# Designing a minibinder against a Roadblock/LAMTOR2 domain

How does a small protein displace water from a surface that mixes greasy side chains, backbone polar groups and charges of both signs? Covering the greasy parts pays, but every polar group buried along the way needs a new partner. That is the problem posed by our target, a Roadblock/LAMTOR2 domain-containing protein from Euryarchaeota.

Target sequence: MIERLVADMKKIEGIAHVGIIEGSNPIISDMPPEESKVLSKTVTEIYKVSEETAKSTGMGNLEQILISGFEGKMIIAKSGDFLVGVITETKVNLGLIRLKLRSILRELKGEKK

Starting binder, 63 residues: MTFIEELEVALEALKKFGENDVKMKKNAIIITDKKNGVKVFILPDNEGADEEEVEEVEEEEEN

The two are predicted to dock like this:
Amino acid sequence: MIERLVADMKKIEGIAHVGIIEGSNPIISDMPPEESKVLSKTVTEIYKVSEETAKSTGMGNLEQILISGFEGKMIIAKSGDFLVGVITETKVNLGLIRLKLRSILRELKGEKK
Amino acid sequence: MTFIEELEVALEALKKFGENDVKMKKNAIIITDKKNGVKVFILPDNEGADEEEVEEVEEEEEN
Repeated sequence: MIERLVADMKKIEGIAHVGIIEGSNPIISDMPPEESKVLSKTVTEIYKVSEETAKSTGMGNLEQILISGFEGKMIIAKSGDFLVGVITETKVNLGLIRLKLRSILRELKGEKK
Repeated sequence: MTFIEELEVALEALKKFGENDVKMKKNAIIITDKKNGVKVFILPDNEGADEEEVEEVEEEEEN
């Protein structure tokens, strides 16, 4: 089930990679293992600091983090112990990606049942 | 610069929150590293306008 949702995300124009991390370990990745491990560590730390920032500024619960650079973009979101990361090209339909990401997060919460 | 390096820049910008250009919008916190051209958007789950904030940023980058 989750593999189908990841595959559907990857069909969106401009998606480069989709990955899922559990406990700082990549459990689903379309990248080489060495890159997956480095990326998973960095993504985990990014989320941790961002969560702390959202809390300290009085923002409610953190839903998503978007990182935008010259080489591309990344959207990060959490469901329980899972982090989902989506790496994209610079010109993408972010609204559609974020919508499909919510579906993945909902499935991760439900699949543990 | 590789994208992994851009992610590392993003992490450092988050850690140095007060030293970067920070915009506190109603539905987003935006941290900009102007030296490296990296932006970090922190988006809350209880804001119905989070799609609008992302689209607004996308328009800025297209211009």

All structures and binding outcomes here are computed, not measured.

In the starting model, the binder's first helix lies across target I46, I67 and M74. Its third strand pairs with the target strand running from E63 to S68, and its second helix approaches target R98 and R102. Each candidate is compared with the working design, the best so far. Residues belong to the binder unless identified as the target's.

## 1. M1R+V54F

M1, at the chain's tip, only grazes target E71. V54, in the second helix, rests on target L66 and R98. With M1R+V54F, the binder's predicted hold on the target is essentially unchanged.

R1 reaches target F70, while F54 keeps target R98 but leaves L66. Gains and losses may cancel, and the working design stays.

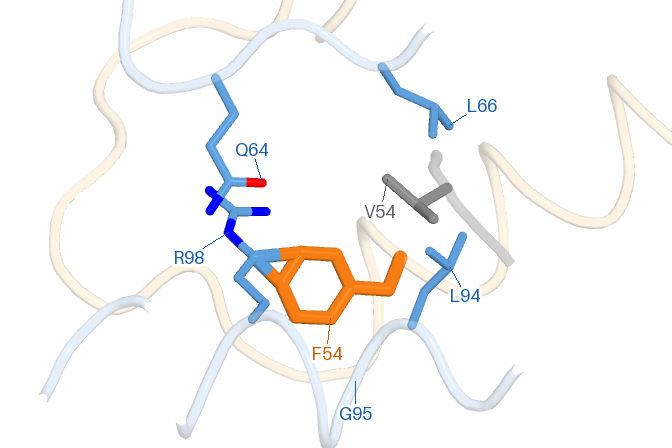
V54F near target L66, L94 and R98, with the old side chain gray, the new one orange and target residues blue. The close-ups each come from a single predicted structure, whose polar contacts are dashed; the text goes by what most predictions agree on, which may be fewer bonds.

## 2. L14E+G37A+V40M

L14, in the first helix, contacts target I46, V49 and S50. In the third strand, G37 skims the target's S68–F70 turn and V40 meets target I67. With the working design as baseline, these swaps lower predicted affinity, so we drop them.

E14 hydrogen-bonds to target S50 but loses I46, M40 shifts to target I65, and A37 remains peripheral. A new hydrogen bond may not repay the cost of putting a carboxylate on a greasy patch.

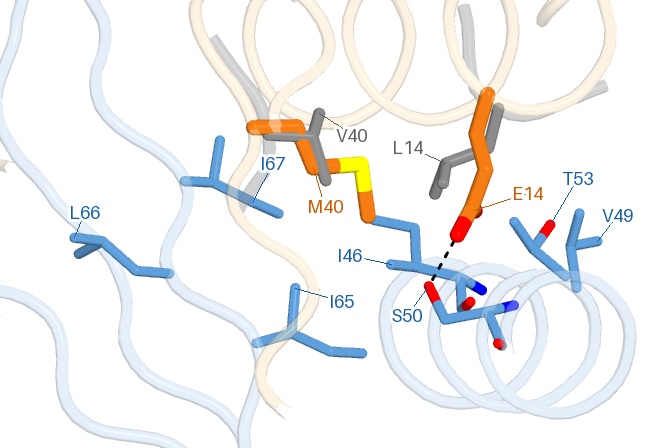
L14E and V40M near target I46, V49, S50, I65 and I67.

## 3. M24T+I29E

M24, in the first strand, touches target T57, and I29, in the second, touches target T57 and M59. The M24T+I29E variant is predicted to bind less avidly than the working design, and is set aside.

T24 has no lasting contact. E29 keeps both neighbors but brings a charge against methionine. Either the shorter reach or the charge could be responsible.

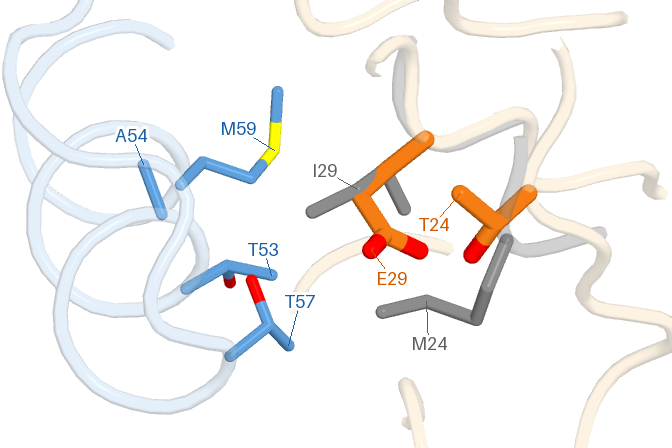
I29E and M24T near target T53, T57 and M59.

## 4. A10Y+N46Y

A10 points from the first helix at target I67, whereas loop residue N46 has no steady partner. When A10Y+N46Y is applied, contact with the target is expected to weaken sharply, and the pair is rejected.

The complex cannot be modelled with confidence, so there are no new contacts to read. Tyrosine may overfill the space alanine occupies, although N46Y could contribute.

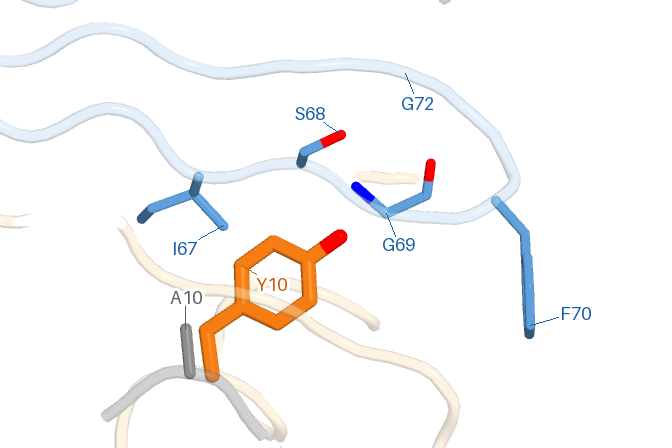
A10Y near target I67, G69 and F70.

## 5. F41E+P44G+V54A

F41 lies against target L66 and shares a backbone hydrogen bond with it. P44, further along that strand, touches target M59, and V54 touches target L66 and R98. What these swaps produce, by prediction, is about the same binding, so the working design stands.

E41 preserves both interactions with target L66. G44 barely reaches the target, and A54 loses its contacts. Strand pairing uses main-chain atoms, which may explain why so different a side chain is tolerated at 41.

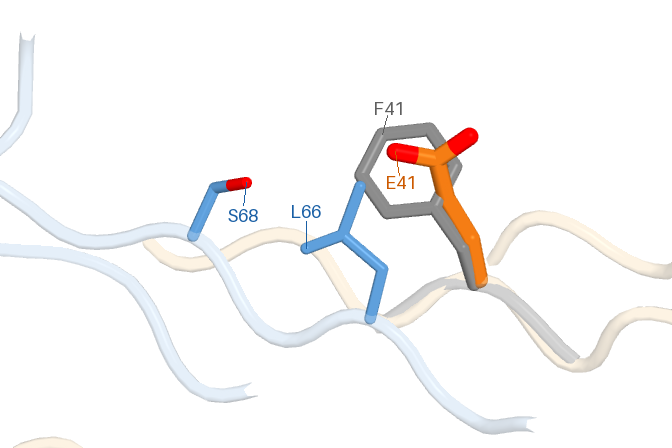
F41E beside target L66 and S68.

## 6. F41R+D45F+V54E

Alongside F41 and V54, this candidate changes loop residue D45, which bonds to the backbone of target N61 and touches target N61 and E63. With these swaps, the modelled hold loosens, and none is kept.

R41 and F45 retain their backbone bonds, although F45 lies less closely against target N61. E54 has no steady partner, but neither did the tolerated A54, so the contacts do not clearly explain the decline.

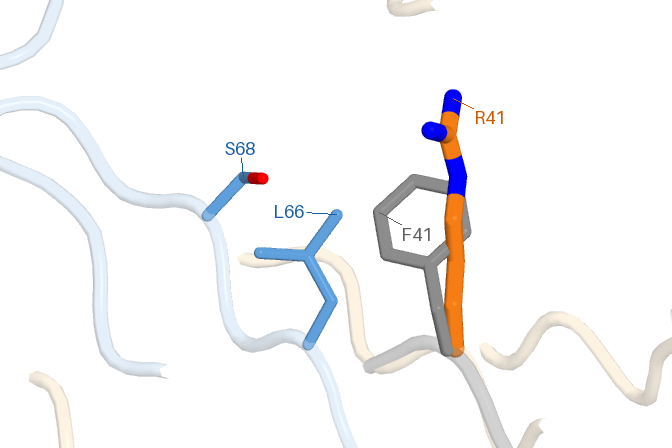
F41R beside target L66 and S68.

## 7. E6K+A10D

E6, in the first helix, nestles against the target's G69–E71 turn and hydrogen-bonds to the backbone of target F70 and E71. A10 faces target I67. Relative to the working design, E6K+A10D lowers predicted affinity greatly and is discarded.

No reliable arrangement emerges. Lysine cannot accept hydrogen bonds as glutamate does, and aspartate would put a charge against isoleucine. Both are plausible causes.

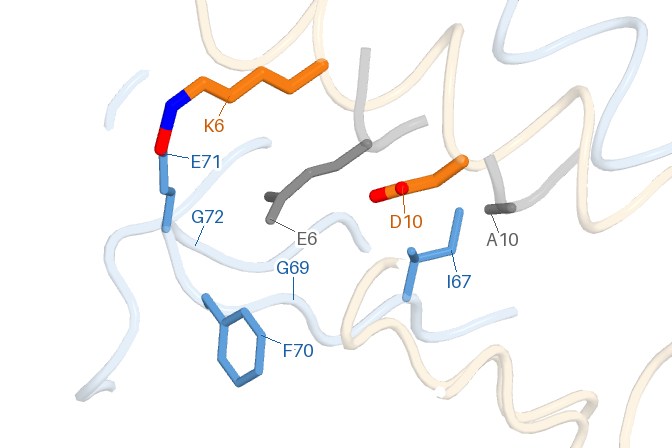
E6K and A10D near target I67, F70 and E71.

## 8. D45F+D50S

D45 touches target N61 and E63. D50, in the second helix, forms salt bridges with target R98 and R102 but also sits near the like charge of target E63. This variant is expected to bind about as well as the working design, which we retain.

F45 keeps the contacts of D45, while S50 disengages. Exposed salt bridges may be worth little here, or relief from repulsion may offset their loss.

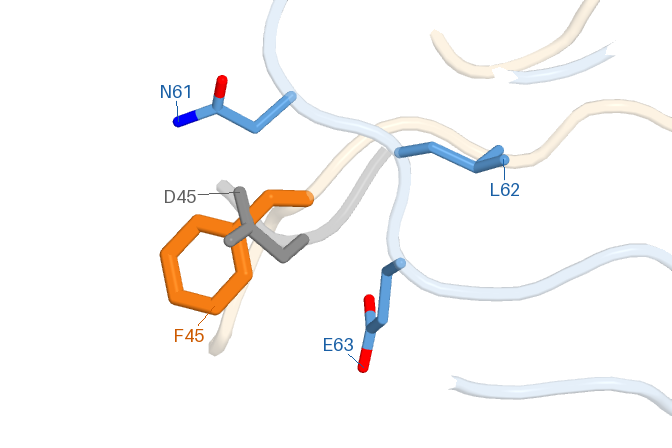
D45F near target N61, L62 and E63.

## 9. L14Y+N36M+L43V

L14 covers target I46, V49 and S50, and loop residue N36 brushes target F70. L43 pairs with the backbone of target E63 and Q64 and leans on the latter. With all three swapped, contact with the target is predicted to weaken severely, so the candidate is dropped.

The model gives no trustworthy placement. Tyrosine might crowd the target helix, or branched valine might fit the paired strand poorly, but we cannot separate the effects.

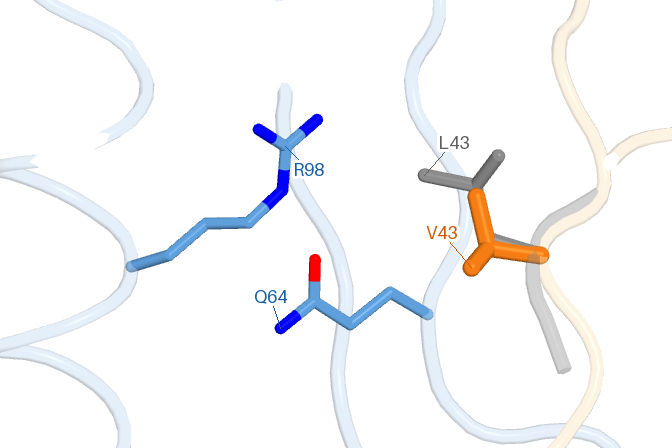
L43V near target Q64 and R98.

## 10. I29H+F41Y+E51K

I29 touches target T57 and M59, F41 pairs with target L66, and E51, in the second helix, forms a salt bridge with target R102. The predicted result is essentially unaltered binding, and the working design remains.

H29 keeps its neighbors and adds a hydrogen bond to target T57, while Y41 behaves like phenylalanine. K51 gives up the salt bridge, again suggesting that this charge pairing is dispensable.

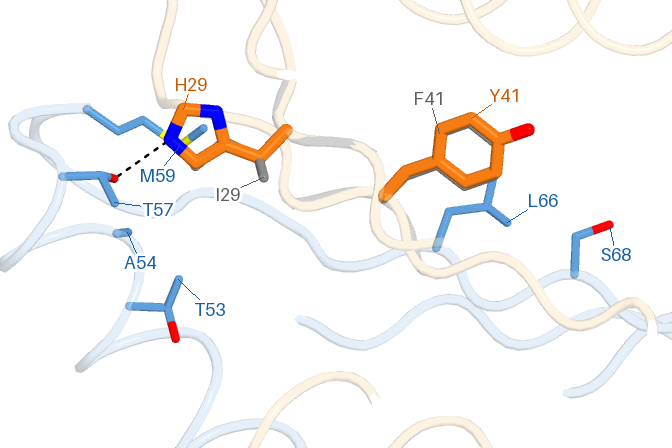
F41Y and I29H near target L66, T57 and M59.

## 11. I4F+P44L

I4, in the first helix, scarcely reaches target V38. P44 rests on target M59. With I4F+P44L, the predicted hold tightens, and this becomes the working design.

F4 now lies against target V38 and L39. L44 stays on target M59, and M24 moves there from target T57. The larger ring probably extends the greasy interface, while replacing proline restores a backbone NH and may suit the strand better. Neither swap is tested alone.

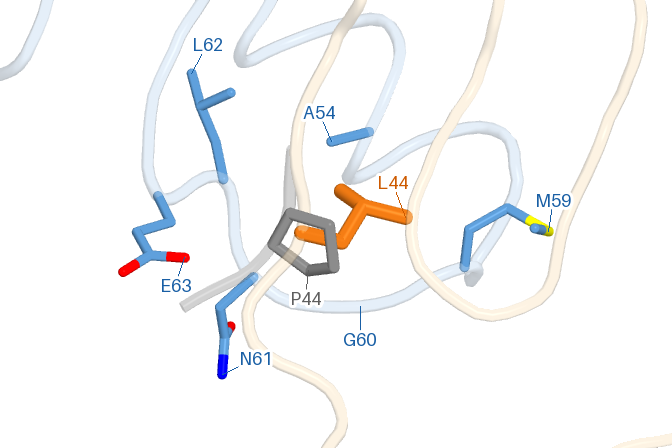
P44L near target A54, M59 and L62.

## 12. M1H+T2R+F41L

M1 and T2 both skim target E71, and F41 sits on target L66. Against the new working design, these swaps lower predicted affinity and are not carried forward.

H1 makes no steady contact, R2 gains a salt bridge to target E71, and L41 keeps both interactions with target L66. The contacts leave the loss unexplained, and a new salt bridge evidently guarantees nothing.

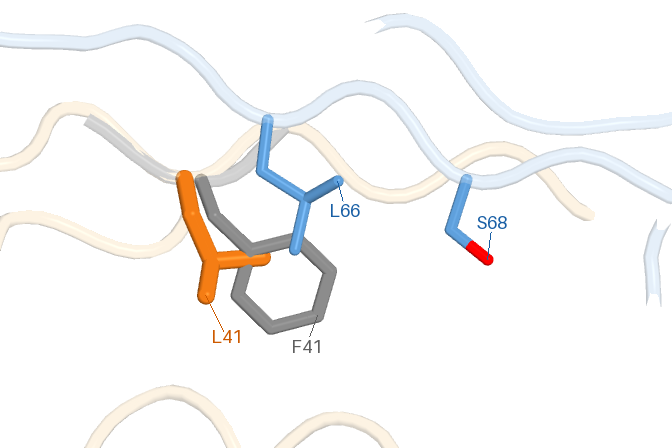
F41L beside target L66 and S68.

## 13. M24Y+K25R+D45A

M24 contacts target M59, which its strand neighbor K25 only brushes. D45 bonds to the backbone of target N61 and touches target E63. This variant is predicted to bind about as well as the working design, so nothing is adopted.

All three new residues keep the old contacts, and E51 gains salt bridges to target R98 and R102. Alanine removes a negative charge beside target E63, with no clear net benefit in this combination.

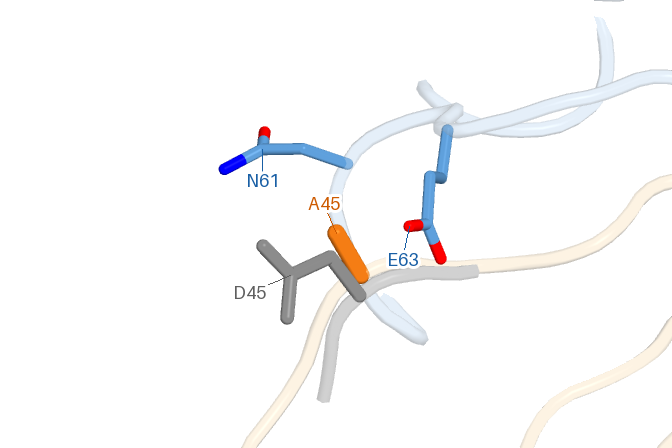
D45A near target N61 and E63.

## 14. L7I+F17V+L43E

L7, in the first helix, sits among target I46, I67 and M74. Loop residue F17 covers target T53, and L43 leans on target Q64. When these swaps are applied, contact is expected to weaken, so we leave them behind.

I7 loses target I46 and V17 falls short of the target. E43 keeps the strand pairing and gains a salt bridge to target R98, which apparently cannot make up for thinner nonpolar coverage.

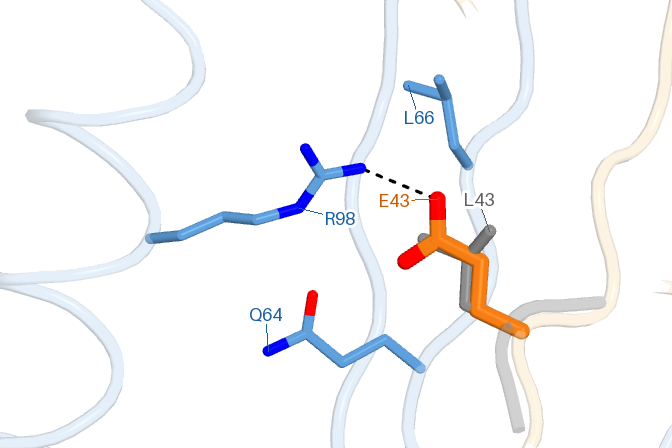
L43E near target Q64, L66 and R98.

## 15. F3I+M24Y+L44N

F3, in the first helix, fills a pocket formed by target E71, G72, K73, M74 and I87. M24 and L44 both contact target M59. What this trio produces is weaker predicted binding, and it is rejected.

I3 reaches only target I87, Y24 shifts to target T57, and N44 sets a polar amide against target M59. The underfilled pocket is a likely cause, though asparagine may share the blame.

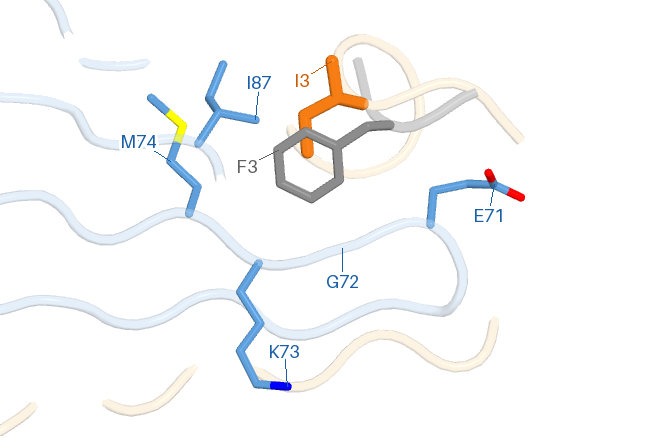
F3I near target E71, K73, M74 and I87.

## 16. M24Y+D45A+N46K

M24 touches target M59, and D45 meets target N61 and E63. In the current working design, N46 hydrogen-bonds to the backbone of target M59. With these swaps, the predicted hold tightens, and all three enter the working design.

Y24 stays on target M59 and A45 keeps its backbone bond, while K46 trades the hydrogen bond for a glancing contact. Elsewhere, I42 gains target L62, V54 gains target L94, and E61 reaches target S68.

Candidate 13 shares two of these swaps, so the difference lies in adding N46K or omitting K25R. A more positive loop near target E63 might help, although no salt bridge from K46 appears.

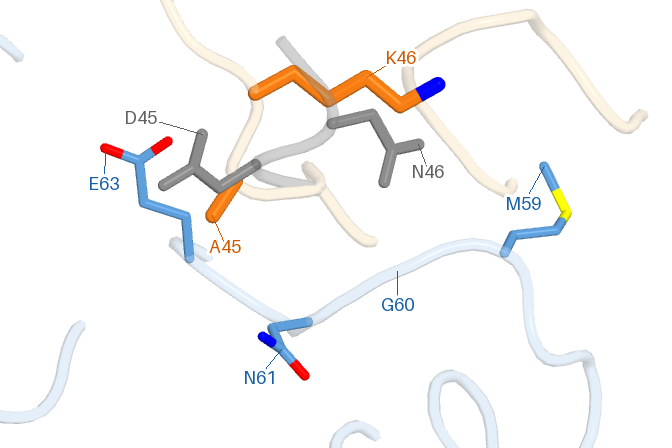
D45A and N46K near target M59, N61 and E63.

## 17. L7I+E51D+E58I

L7 contacts target I46, I67 and M74, while E51 and E58, in the second helix, have no steady partners. With the working design as baseline, these swaps keep predicted affinity about level and are not adopted.

I7 retains target M74 but exchanges target I46 and I67 for L39. D51 forms salt bridges with target R98 and R102, and I58 covers target L66 and L94. Gains along the second helix may balance losses along the first.

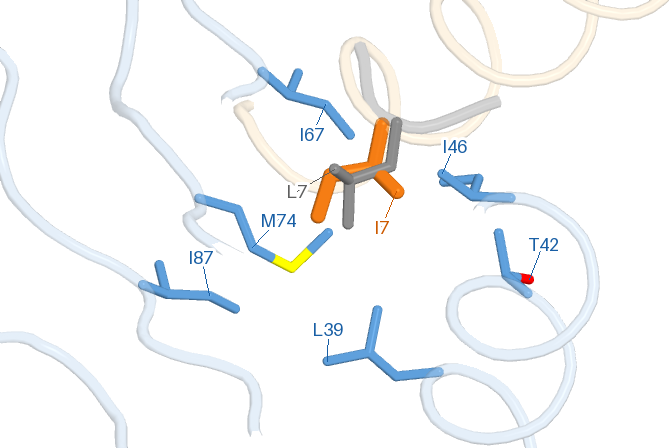
L7I near target L39, I46, I67 and M74.

## What this target wants

The best design is candidate 16, which carries I4F+M24Y+P44L+D45A+N46K. Its modelled interface is confident, and it is predicted to bind far better than the starting binder.

Final sequence: MTFFEELEVALEALKKFGENDVKYKKNAIIITDKKNGVKVFILLAKEGADEEEVEEVEEEEEN

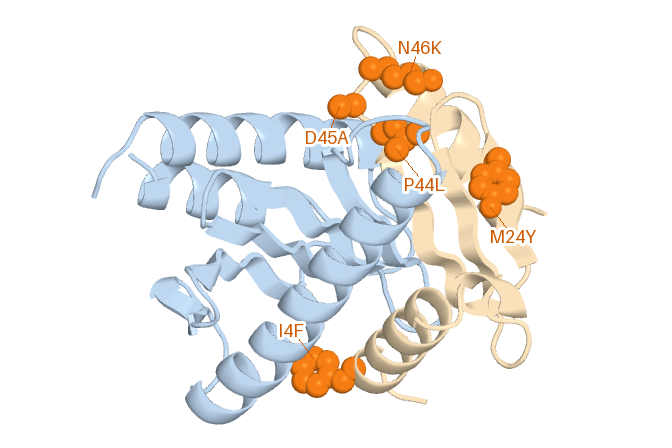
The final complex, with the target pale blue, the binder pale orange and side chains that differ from the start as orange spheres.

Because the swaps come in groups, preferences at single positions are inferences. The predictions favor a closely fitted, nonpolar face on the first helix. That means aromatic rings at 3, for the pocket at target M74 and I87, and at 4, beside target L39. It also means leucines at 7 and 14 around target I46, a small alanine at 10 against target I67, and phenylalanine at 17 over target T53. E6 supplies hydrogen bonds to the target's turn.

They also favor intact backbone pairing through 39, 41, 43 and 45, with leucine at 43, although the side chains at 41 and 45 have some freedom. Target M59 appears best covered by sizeable uncharged residues at 24, 29 and 44, with alanine and lysine following at 45 and 46.

The changes to avoid, by these predictions, are bulk or charge at 10 and 14, charge reversal at 6, and smaller side chains at 3 and 17. Trading nonpolar coverage for an exposed salt bridge or hydrogen bond brings no predicted gain in any candidate here.